# Mutations in an antibody Fv against a Saccharomonospora TUDOR domain protein

The target was the hypervirulence associated protein TUDOR domain-containing protein from Saccharomonospora.

Target sequence: MAEFKKGDRVRWEAGNQSSVGTVEEKITSDTEAGGRTVKASKEHPQYLVRSEKTGKTAVHHPDKLHRVD

Starting Fv, with heavy (HC) and light (LC) chains each numbered sequentially: VH: QVQLQQPGTELVKPGASVKLSCKASGYTDTKVYFHWVKQRPGQGLEWIGHIYLDEGDTNYNEKFKRMATLTVDKSSSTAYMQLSSLTSEDSAVYYCARANIDQRYVLEYWGQGTSVTVSS VL: EIQMTQTTSSLSASLGDRVTISCRASQDIIDQLNWYQQKPDGTVKLLIYYTDKLQSGVPSRFSGSGSGTDYSLTISNLEQEDIATYFCQQHLRRSPTFGGGTKLEIK

Co-folded model of the target and the binder:
Amino acid sequence: MAEFKKGDRVRWEAGNQSSVGTVEEKITSDTEAGGRTVKASKEHPQYLVRSEKTGKTAVHHPDKLHRVD
Amino acid sequence: QVQLQQPGTELVKPGASVKLSCKASGYTDTKVYFHWVKQRPGQGLEWIGHIYLDEGDTNYNEKFKRMATLTVDKSSSTAYMQLSSLTSEDSAVYYCARANIDQRYVLEYWGQGTSVTVSS
Amino acid sequence: EIQMTQTTSSLSASLGDRVTISCRASQDIIDQLNWYQQKPDGTVKLLIYYTDKLQSGVPSRFSGSGSGTDYSLTISNLEQEDIATYFCQQHLRRSPTFGGGTKLEIK
């Protein structure tokens, strides 16, 4: 399972487009983020990412993120 | 507005080293990358590398990795590039540029460039 | 590494013209493309980032477009101060690479 840290540059698919951005937070417990309820644990974390293009945030599973740079 | 101050010229002998500076002034933030870009006379732009001011992390273009060393002074918002073992091929204008971490390859602010001349 | 090609190295146009400068990437760069202006005195500034986003302080006569491997910069009402060399730059992958530049002159 890929692991990321705050400040990592990552790529992900959003709708029909690829996005590039920065990891802002590793989410390891259930919380509200990215405009939705996020289910997460230390064993199954999720990541808050911010798009370089739009400045908007989203939450993704690590398997949807690919390190760039 | 952010300004990047670079010395105008440097004269250097072959085989020597030079340390170029790039001082940021105005609104300054530590979550920024300083980039360095080379331009030989009448030619295009080549990316040398960048350094993250906050933590000192560097990335280099492989072409320049053996001759360029990037450092920063966080307290003065100043970036440095040392070029070593200079030859005439290294005569060029060297620009610094600054990017925010959130758009780390968008070179938003540019210095005026330092003209380095390597001659015997 | 990703190669950026500006096939037109020099372009001459009249004041008031609409001018389009092309840039092609060797592979899909996912809109990760910037445009820079270098004035004859060597001053460089960012014009457009992420294909079509206008940098603050840049006149609205500048615009960007494209996708995939093919990108363009358009100047819609050419002015004397637009005499410059224009470079595209991809930023999908380290090391970012620049096109060879297009020198714009006013006749």

All structures and binding outcomes described here were predicted by computation, and none was measured in an assay.

## Design 1

HC Arg104 in CDR-H3 was mutated to Trp, and LC Arg94 in CDR-L3 to Met. Their original contacts were unknown because the starting Fv could not be placed reliably on the target. Predicted binding was reduced. The mutant's placement was also uncertain, leaving no structural explanation, and both mutations were dropped.

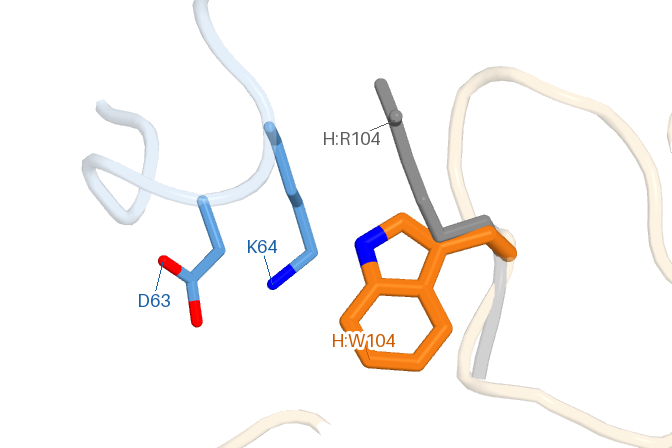
HC Arg104 (gray) to Trp (orange) is shown with target Asp63 and Lys64 (blue), the parent overlaid on the mutant's pose. The close-ups each come from a single predicted structure, whose polar contacts are dashed; the text counts only contacts that most of the models share.

## Design 2

HC Arg104 to Ala was paired with LC Leu92 to Pro in CDR-L3, again without known contacts for the old residues. By the model, this design was less likely to bind. No dependable binding mode emerged, and the starting Fv remained the parent sequence.

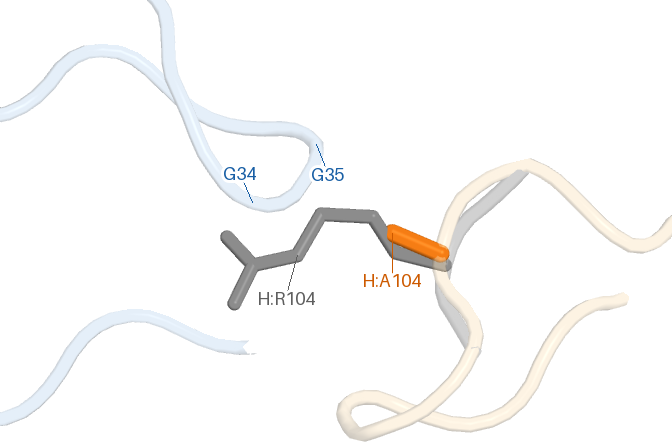
HC Arg104 to Ala is shown with target Gly34 and Gly35, the parent overlaid on the mutant's pose.

## Design 3

LC Gln32 to Arg in CDR-L1 was combined with LC Tyr50 to Gln in CDR-L2. Neither old residue had an assignable partner. The pair was expected to hurt binding and was discarded, the complex being too uncertain to suggest why.

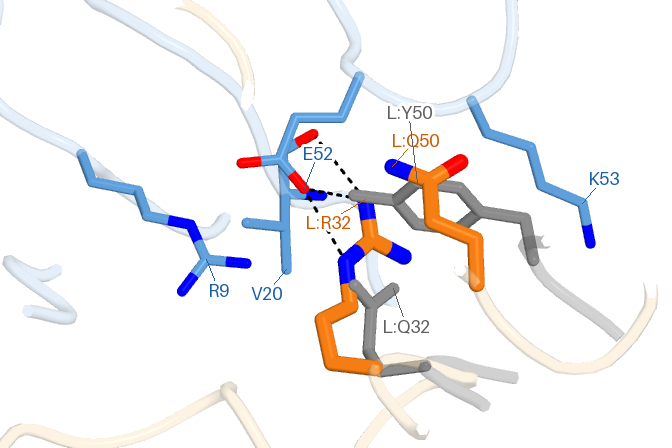
LC Gln32 to Arg and Tyr50 to Gln are shown with target Arg9, Val20, Glu52 and Lys53.

## Design 4

HC Asp102, a CDR-H3 residue with undetermined contacts, was mutated to Val. This was predicted to boost binding greatly, and the design became the parent sequence. The Fv now adopted a well-defined pose, with HC Val102 resting against target Arg50. Although Asp might seem the natural partner for Arg, this spot probably favored a nonpolar group, which can lie along the Arg side chain without the cost of stripping water from a carboxylate.

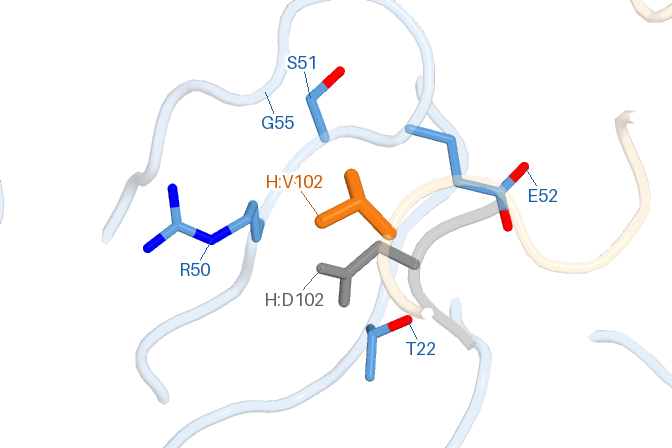
HC Asp102 to Val is shown with target Thr22, Arg50, Ser51 and Glu52.

## Design 5

LC Gln32, which lay against target Val20, was mutated to Leu, and LC Arg94, whose backbone hydrogen-bonded to target Asp69, to Ser. Predicted binding was much improved, and both mutations were carried forward.

LC Leu32 kept the contact with target Val20, while LC Ser94 retained the backbone bond and also nestled against target Asp69. Leu plausibly matched the hydrophobic valine better than a polar amide did, and the smaller Ser may have fitted more easily beside the target's C-terminus. Their contributions could not be separated.

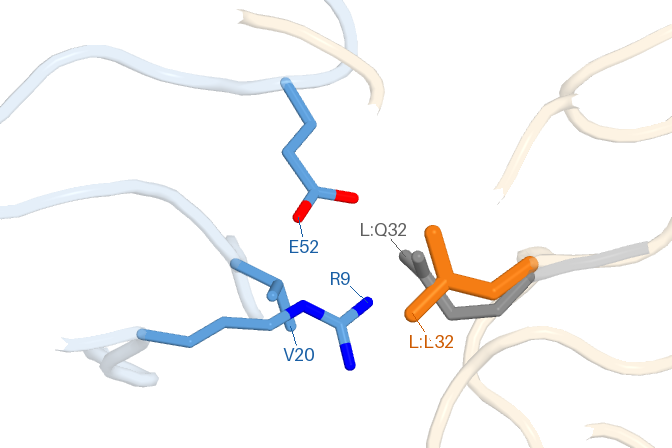
LC Gln32 to Leu is shown with target Arg9, Val20 and Glu52.

## Design 6

HC Ile101 to Glu in CDR-H3 was paired with LC Thr51 to Ala in CDR-L2. The Ile had only grazed target Thr22, and the Thr had no consistent target contact. The mutations were expected to help binding and entered the parent sequence.

HC Glu101 and LC Ala51 were as peripheral as their predecessors, but a salt bridge appeared between LC Asp31 and target Lys53. The benefit may therefore have been indirect, perhaps through loop positioning, and could not be assigned to either mutation.

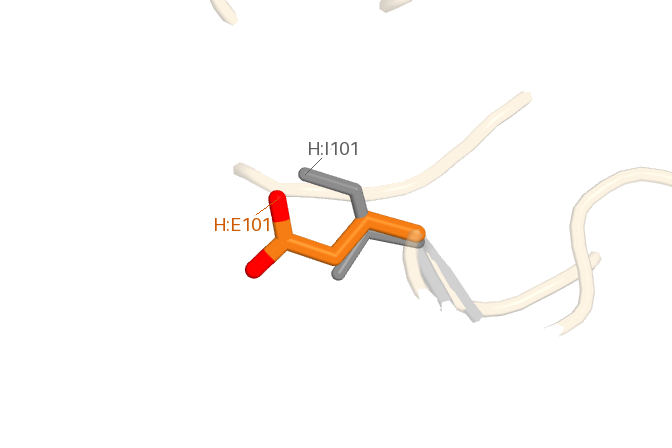
HC Ile101 to Glu is shown, with no target residue near enough to be drawn.

## Design 7

HC Arg104 was mutated to Gln. In the parent sequence, the Arg hydrogen-bonded to target Thr22 and the backbone of target Gly7, and lay against target Arg9 despite their shared positive charge. Predicted binding fell sharply, and the mutation was not kept.

HC Gln104 merely brushed target Thr22. New contacts elsewhere, HC Val102 against target Glu52 and a salt bridge from LC Arg93 to target Asp69, did not compensate. The reach and hydrogen bonding of Arg apparently outweighed any repulsion between like charges.

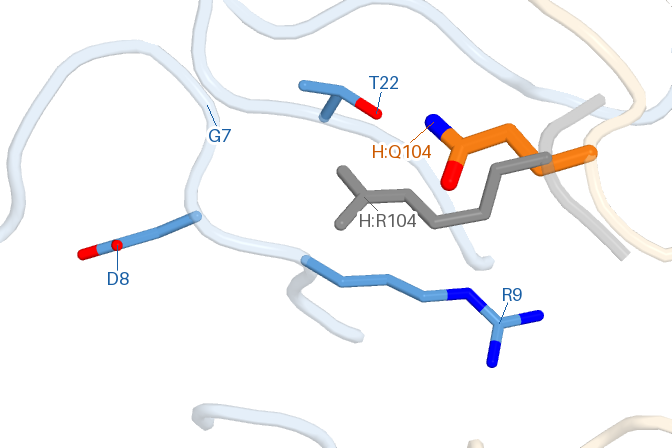
HC Arg104 to Gln is shown with target Gly7, Asp8, Arg9 and Thr22.

## Design 8

HC Arg104 to Asn was combined with LC Asp31 to Glu in CDR-L1. The Arg had engaged target Gly7, Arg9 and Thr22, and the Asp had paired with target Lys53. The model rated this design far less likely to bind, so the parent sequence stood.

HC Asn104 made only glancing contact with target Glu52, against which HC Val102 now packed instead of HC Gln103. LC Glu31 lost the salt bridge despite keeping its charge. Asn was probably too short to replace Arg, and the missing bridge may have added to the cost.

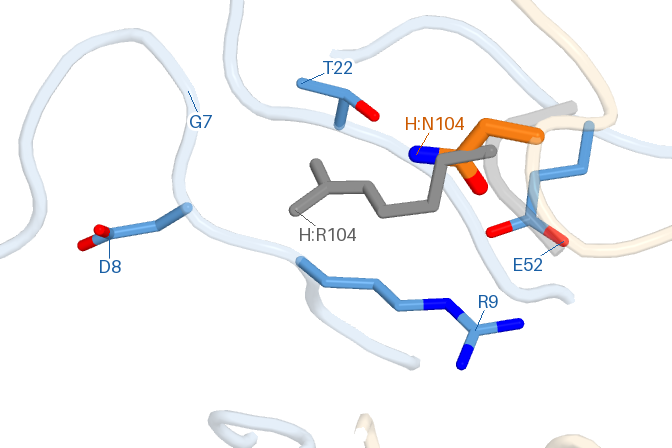
HC Arg104 to Asn is shown with target Gly7, Arg9, Thr22 and Glu52.

## Design 9

In CDR-L3, LC His91 was mutated to Lys and LC Leu92 to Pro. Both old residues hydrogen-bonded through their backbones to target Arg9. The pair was predicted to diminish binding severely and was rejected.

Both backbone bonds survived, and LC Lys91 gained a salt bridge to target Asp69, but it also brought a positive charge close to target Arg9. That repulsion, loop strain from Pro, or both could have been responsible.

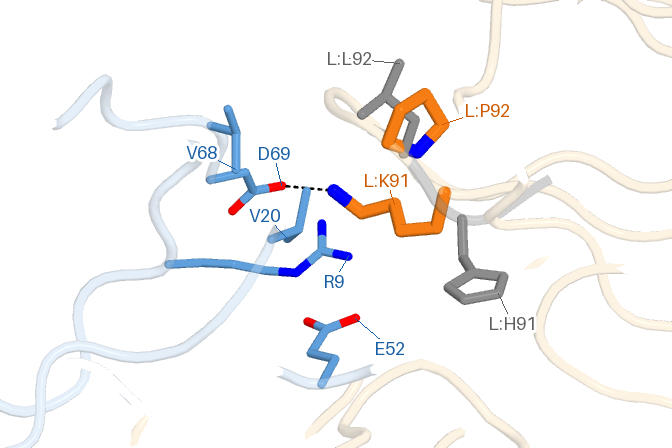
LC His91 to Lys and Leu92 to Pro are shown with target Arg9, Val20, Val68 and Asp69.

## Design 10

LC Ser94, which in the current parent sequence only skimmed target Asp69, was mutated to Gly. Predicted binding was essentially unchanged, and Ser was retained. LC Gly94 formed a hydrogen bond with target Asp69, main chain to main chain. Added flexibility may have offset that bond, or the Ser side chain may simply have mattered little.

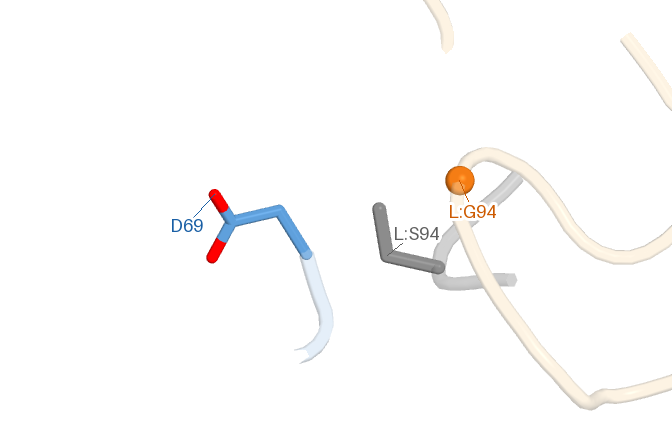
LC Ser94 to Gly is shown with target Asp69.

## Design 11

HC Gln103 in CDR-H3 was mutated to Asn. The Gln had lain against target Glu52 and hydrogen-bonded to its backbone. The change was expected to hurt binding and was not adopted. HC Asn103 preserved the hydrogen bond but lost the packing, suggesting that the extra methylene of Gln supplied useful surface contact.

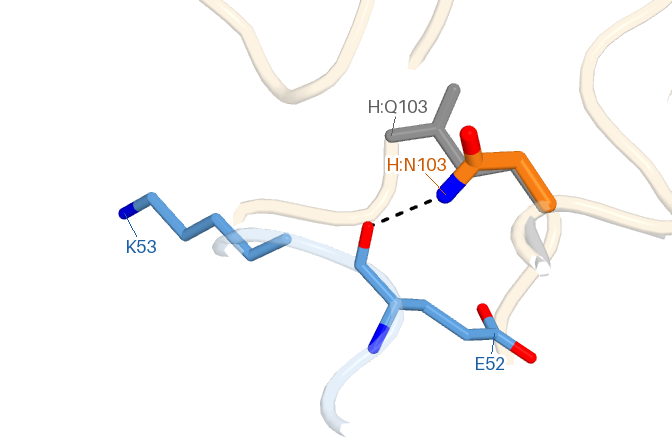
HC Gln103 to Asn is shown with target Glu52 and Lys53.

## Design 12

HC Arg104 to Ile was paired with LC Ile30 to Val in CDR-L1. The old HC residue contacted target Gly7, Arg9 and Thr22, and the old LC residue rested on target Ser18. Predicted binding was greatly reduced, and neither mutation was kept. The Fv could no longer be placed reliably, so new contacts were unknown. Losing the Arg hydrogen bonds was a plausible cause, although the shorter LC side chain may have contributed.

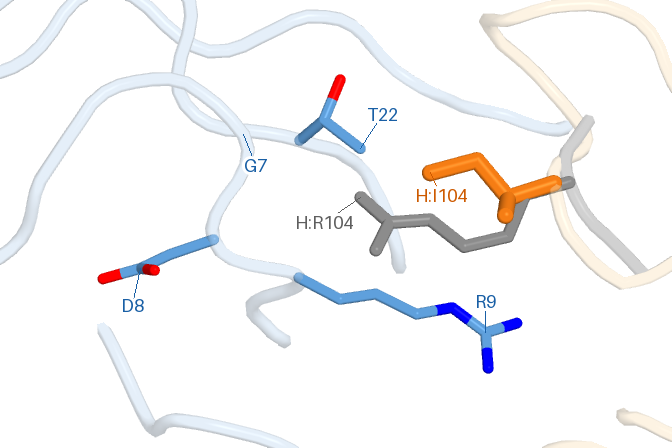
HC Arg104 to Ile is shown with target Gly7, Asp8, Arg9 and Thr22.

## Design 13

HC Arg104, the partner of target Gly7, Arg9 and Thr22, was mutated to Trp, and LC Asp31, the partner of target Lys53, to Asn. By the model, binding became much less likely, and the parent sequence was retained. No trustworthy pose remained to interpret. On chemical grounds, Trp was unlikely to reproduce the hydrogen bonds of Arg, and neutral Asn could not form a salt bridge.

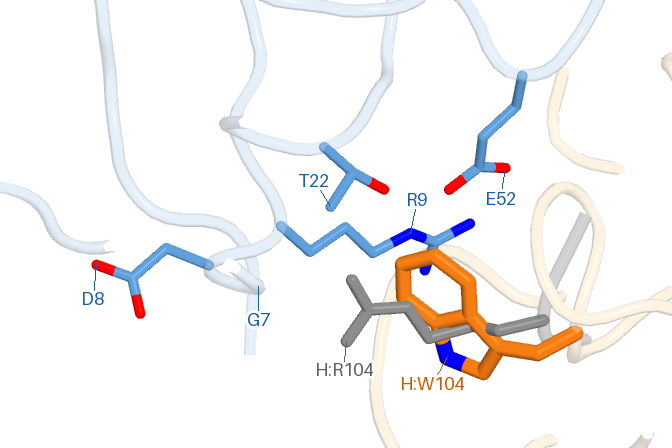
HC Arg104 to Trp is shown with target Gly7, Arg9, Thr22 and Glu52.

## Design 14

HC Arg104 to Asn was combined with HC Tyr105 to Phe. Both CDR-H3 residues had lain against target Arg9, with the Arg also bonding to target Gly7 and Thr22. The pair was expected to hurt binding badly and was dropped.

HC Asn104 had no persistent target contact, and HC Phe105 scarcely reached target Arg9. HC Val102 moved from target Arg50 to Glu52, where HC Gln103 lost its packing. The loop seemed to have lost its seating, though the share due to the missing Tyr hydroxyl was unresolved.

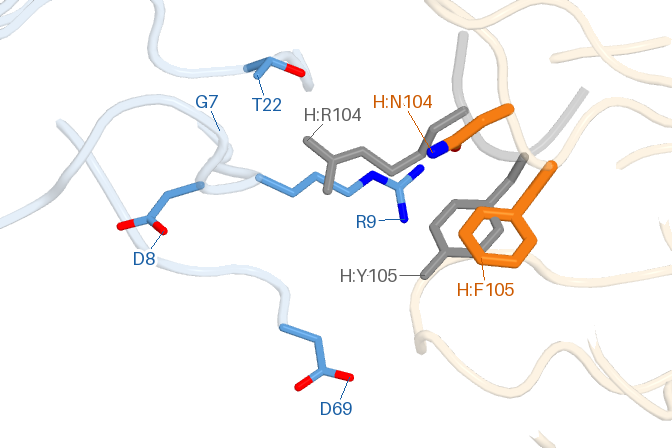
HC Arg104 to Asn and Tyr105 to Phe are shown with target Gly7, Arg9, Thr22 and Asp69.

## Design 15

HC Val102 to Asp and LC Leu32 to Gln restored two starting residues. The Val had rested against target Arg50 and the Leu against target Val20. Predicted binding dropped steeply, and the parent sequence stood.

HC Asp102 only grazed target Glu52 and formed no salt bridge with target Arg50. HC Gln103 lost its packing against target Glu52, and HC Arg104 its bond to target Thr22. LC Gln32 still met target Val20 and added a hydrogen bond to target Arg9. LC Ile30 also reached target Val20, while target Lys53 gained a bond from the LC Tyr50 backbone and a salt bridge with LC Asp52. These LC gains apparently could not offset a disturbed CDR-H3, consistent with design 4.

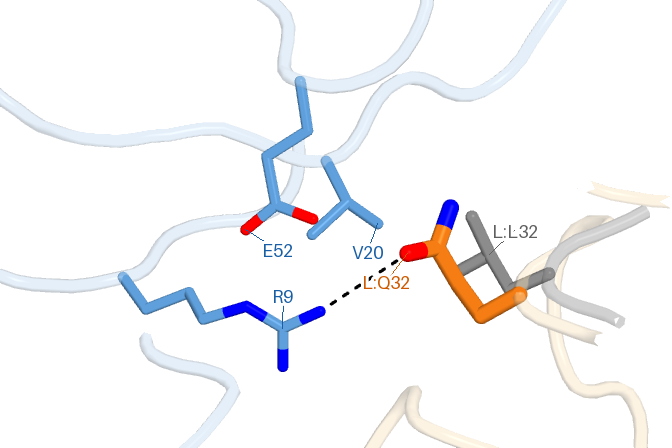
LC Leu32 to Gln is shown with target Arg9, Val20 and Glu52.

## Resulting sequence and target preferences

Design 6 was the best overall, with a confidently modelled interface and far better predicted binding than the starting Fv. It carried HC Ile101 to Glu and Asp102 to Val, together with LC Gln32 to Leu, Thr51 to Ala and Arg94 to Ser.

Its sequence was: VH: QVQLQQPGTELVKPGASVKLSCKASGYTDTKVYFHWVKQRPGQGLEWIGHIYLDEGDTNYNEKFKRMATLTVDKSSSTAYMQLSSLTSEDSAVYYCARANEVQRYVLEYWGQGTSVTVSS VL: EIQMTQTTSSLSASLGDRVTISCRASQDIIDLLNWYQQKPDGTVKLLIYYADKLQSGVPSRFSGSGSGTDYSLTISNLEQEDIATYFCQQHLRSSPTFGGGTKLEIK

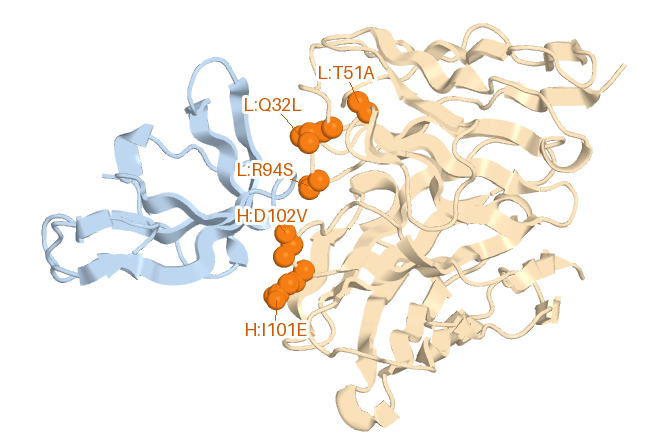
The whole complex is shown with the target in pale blue, the Fv in pale orange and the mutated side chains as orange spheres.

The predictions favored an interface built around CDR-H3. Single mutations supported nonpolar HC Val102 against target Arg50, the longer amide of HC Gln103 against target Glu52, and HC Arg104 spanning target Gly7, Arg9 and Thr22. Evidence from paired mutations was less direct, but pointed to aromatic HC Tyr105 on target Arg9, aliphatic LC Ile30 and Leu32 on target Ser18 and Val20, and acidic LC Asp31 opposite target Lys53. In the modelled complex, LC Tyr50 also lay across target Glu52 and Lys53, and the backbones of LC His91 and Leu92 held target Arg9. LC position 94 accepted either Ser or Gly.

The predictions disfavored Asp at HC position 102, shortening HC Gln103, replacing HC Arg104, and introducing Lys and Pro together at LC positions 91 and 92. Extra salt bridges elsewhere did not restore predicted binding once the CDR-H3 contacts were weakened.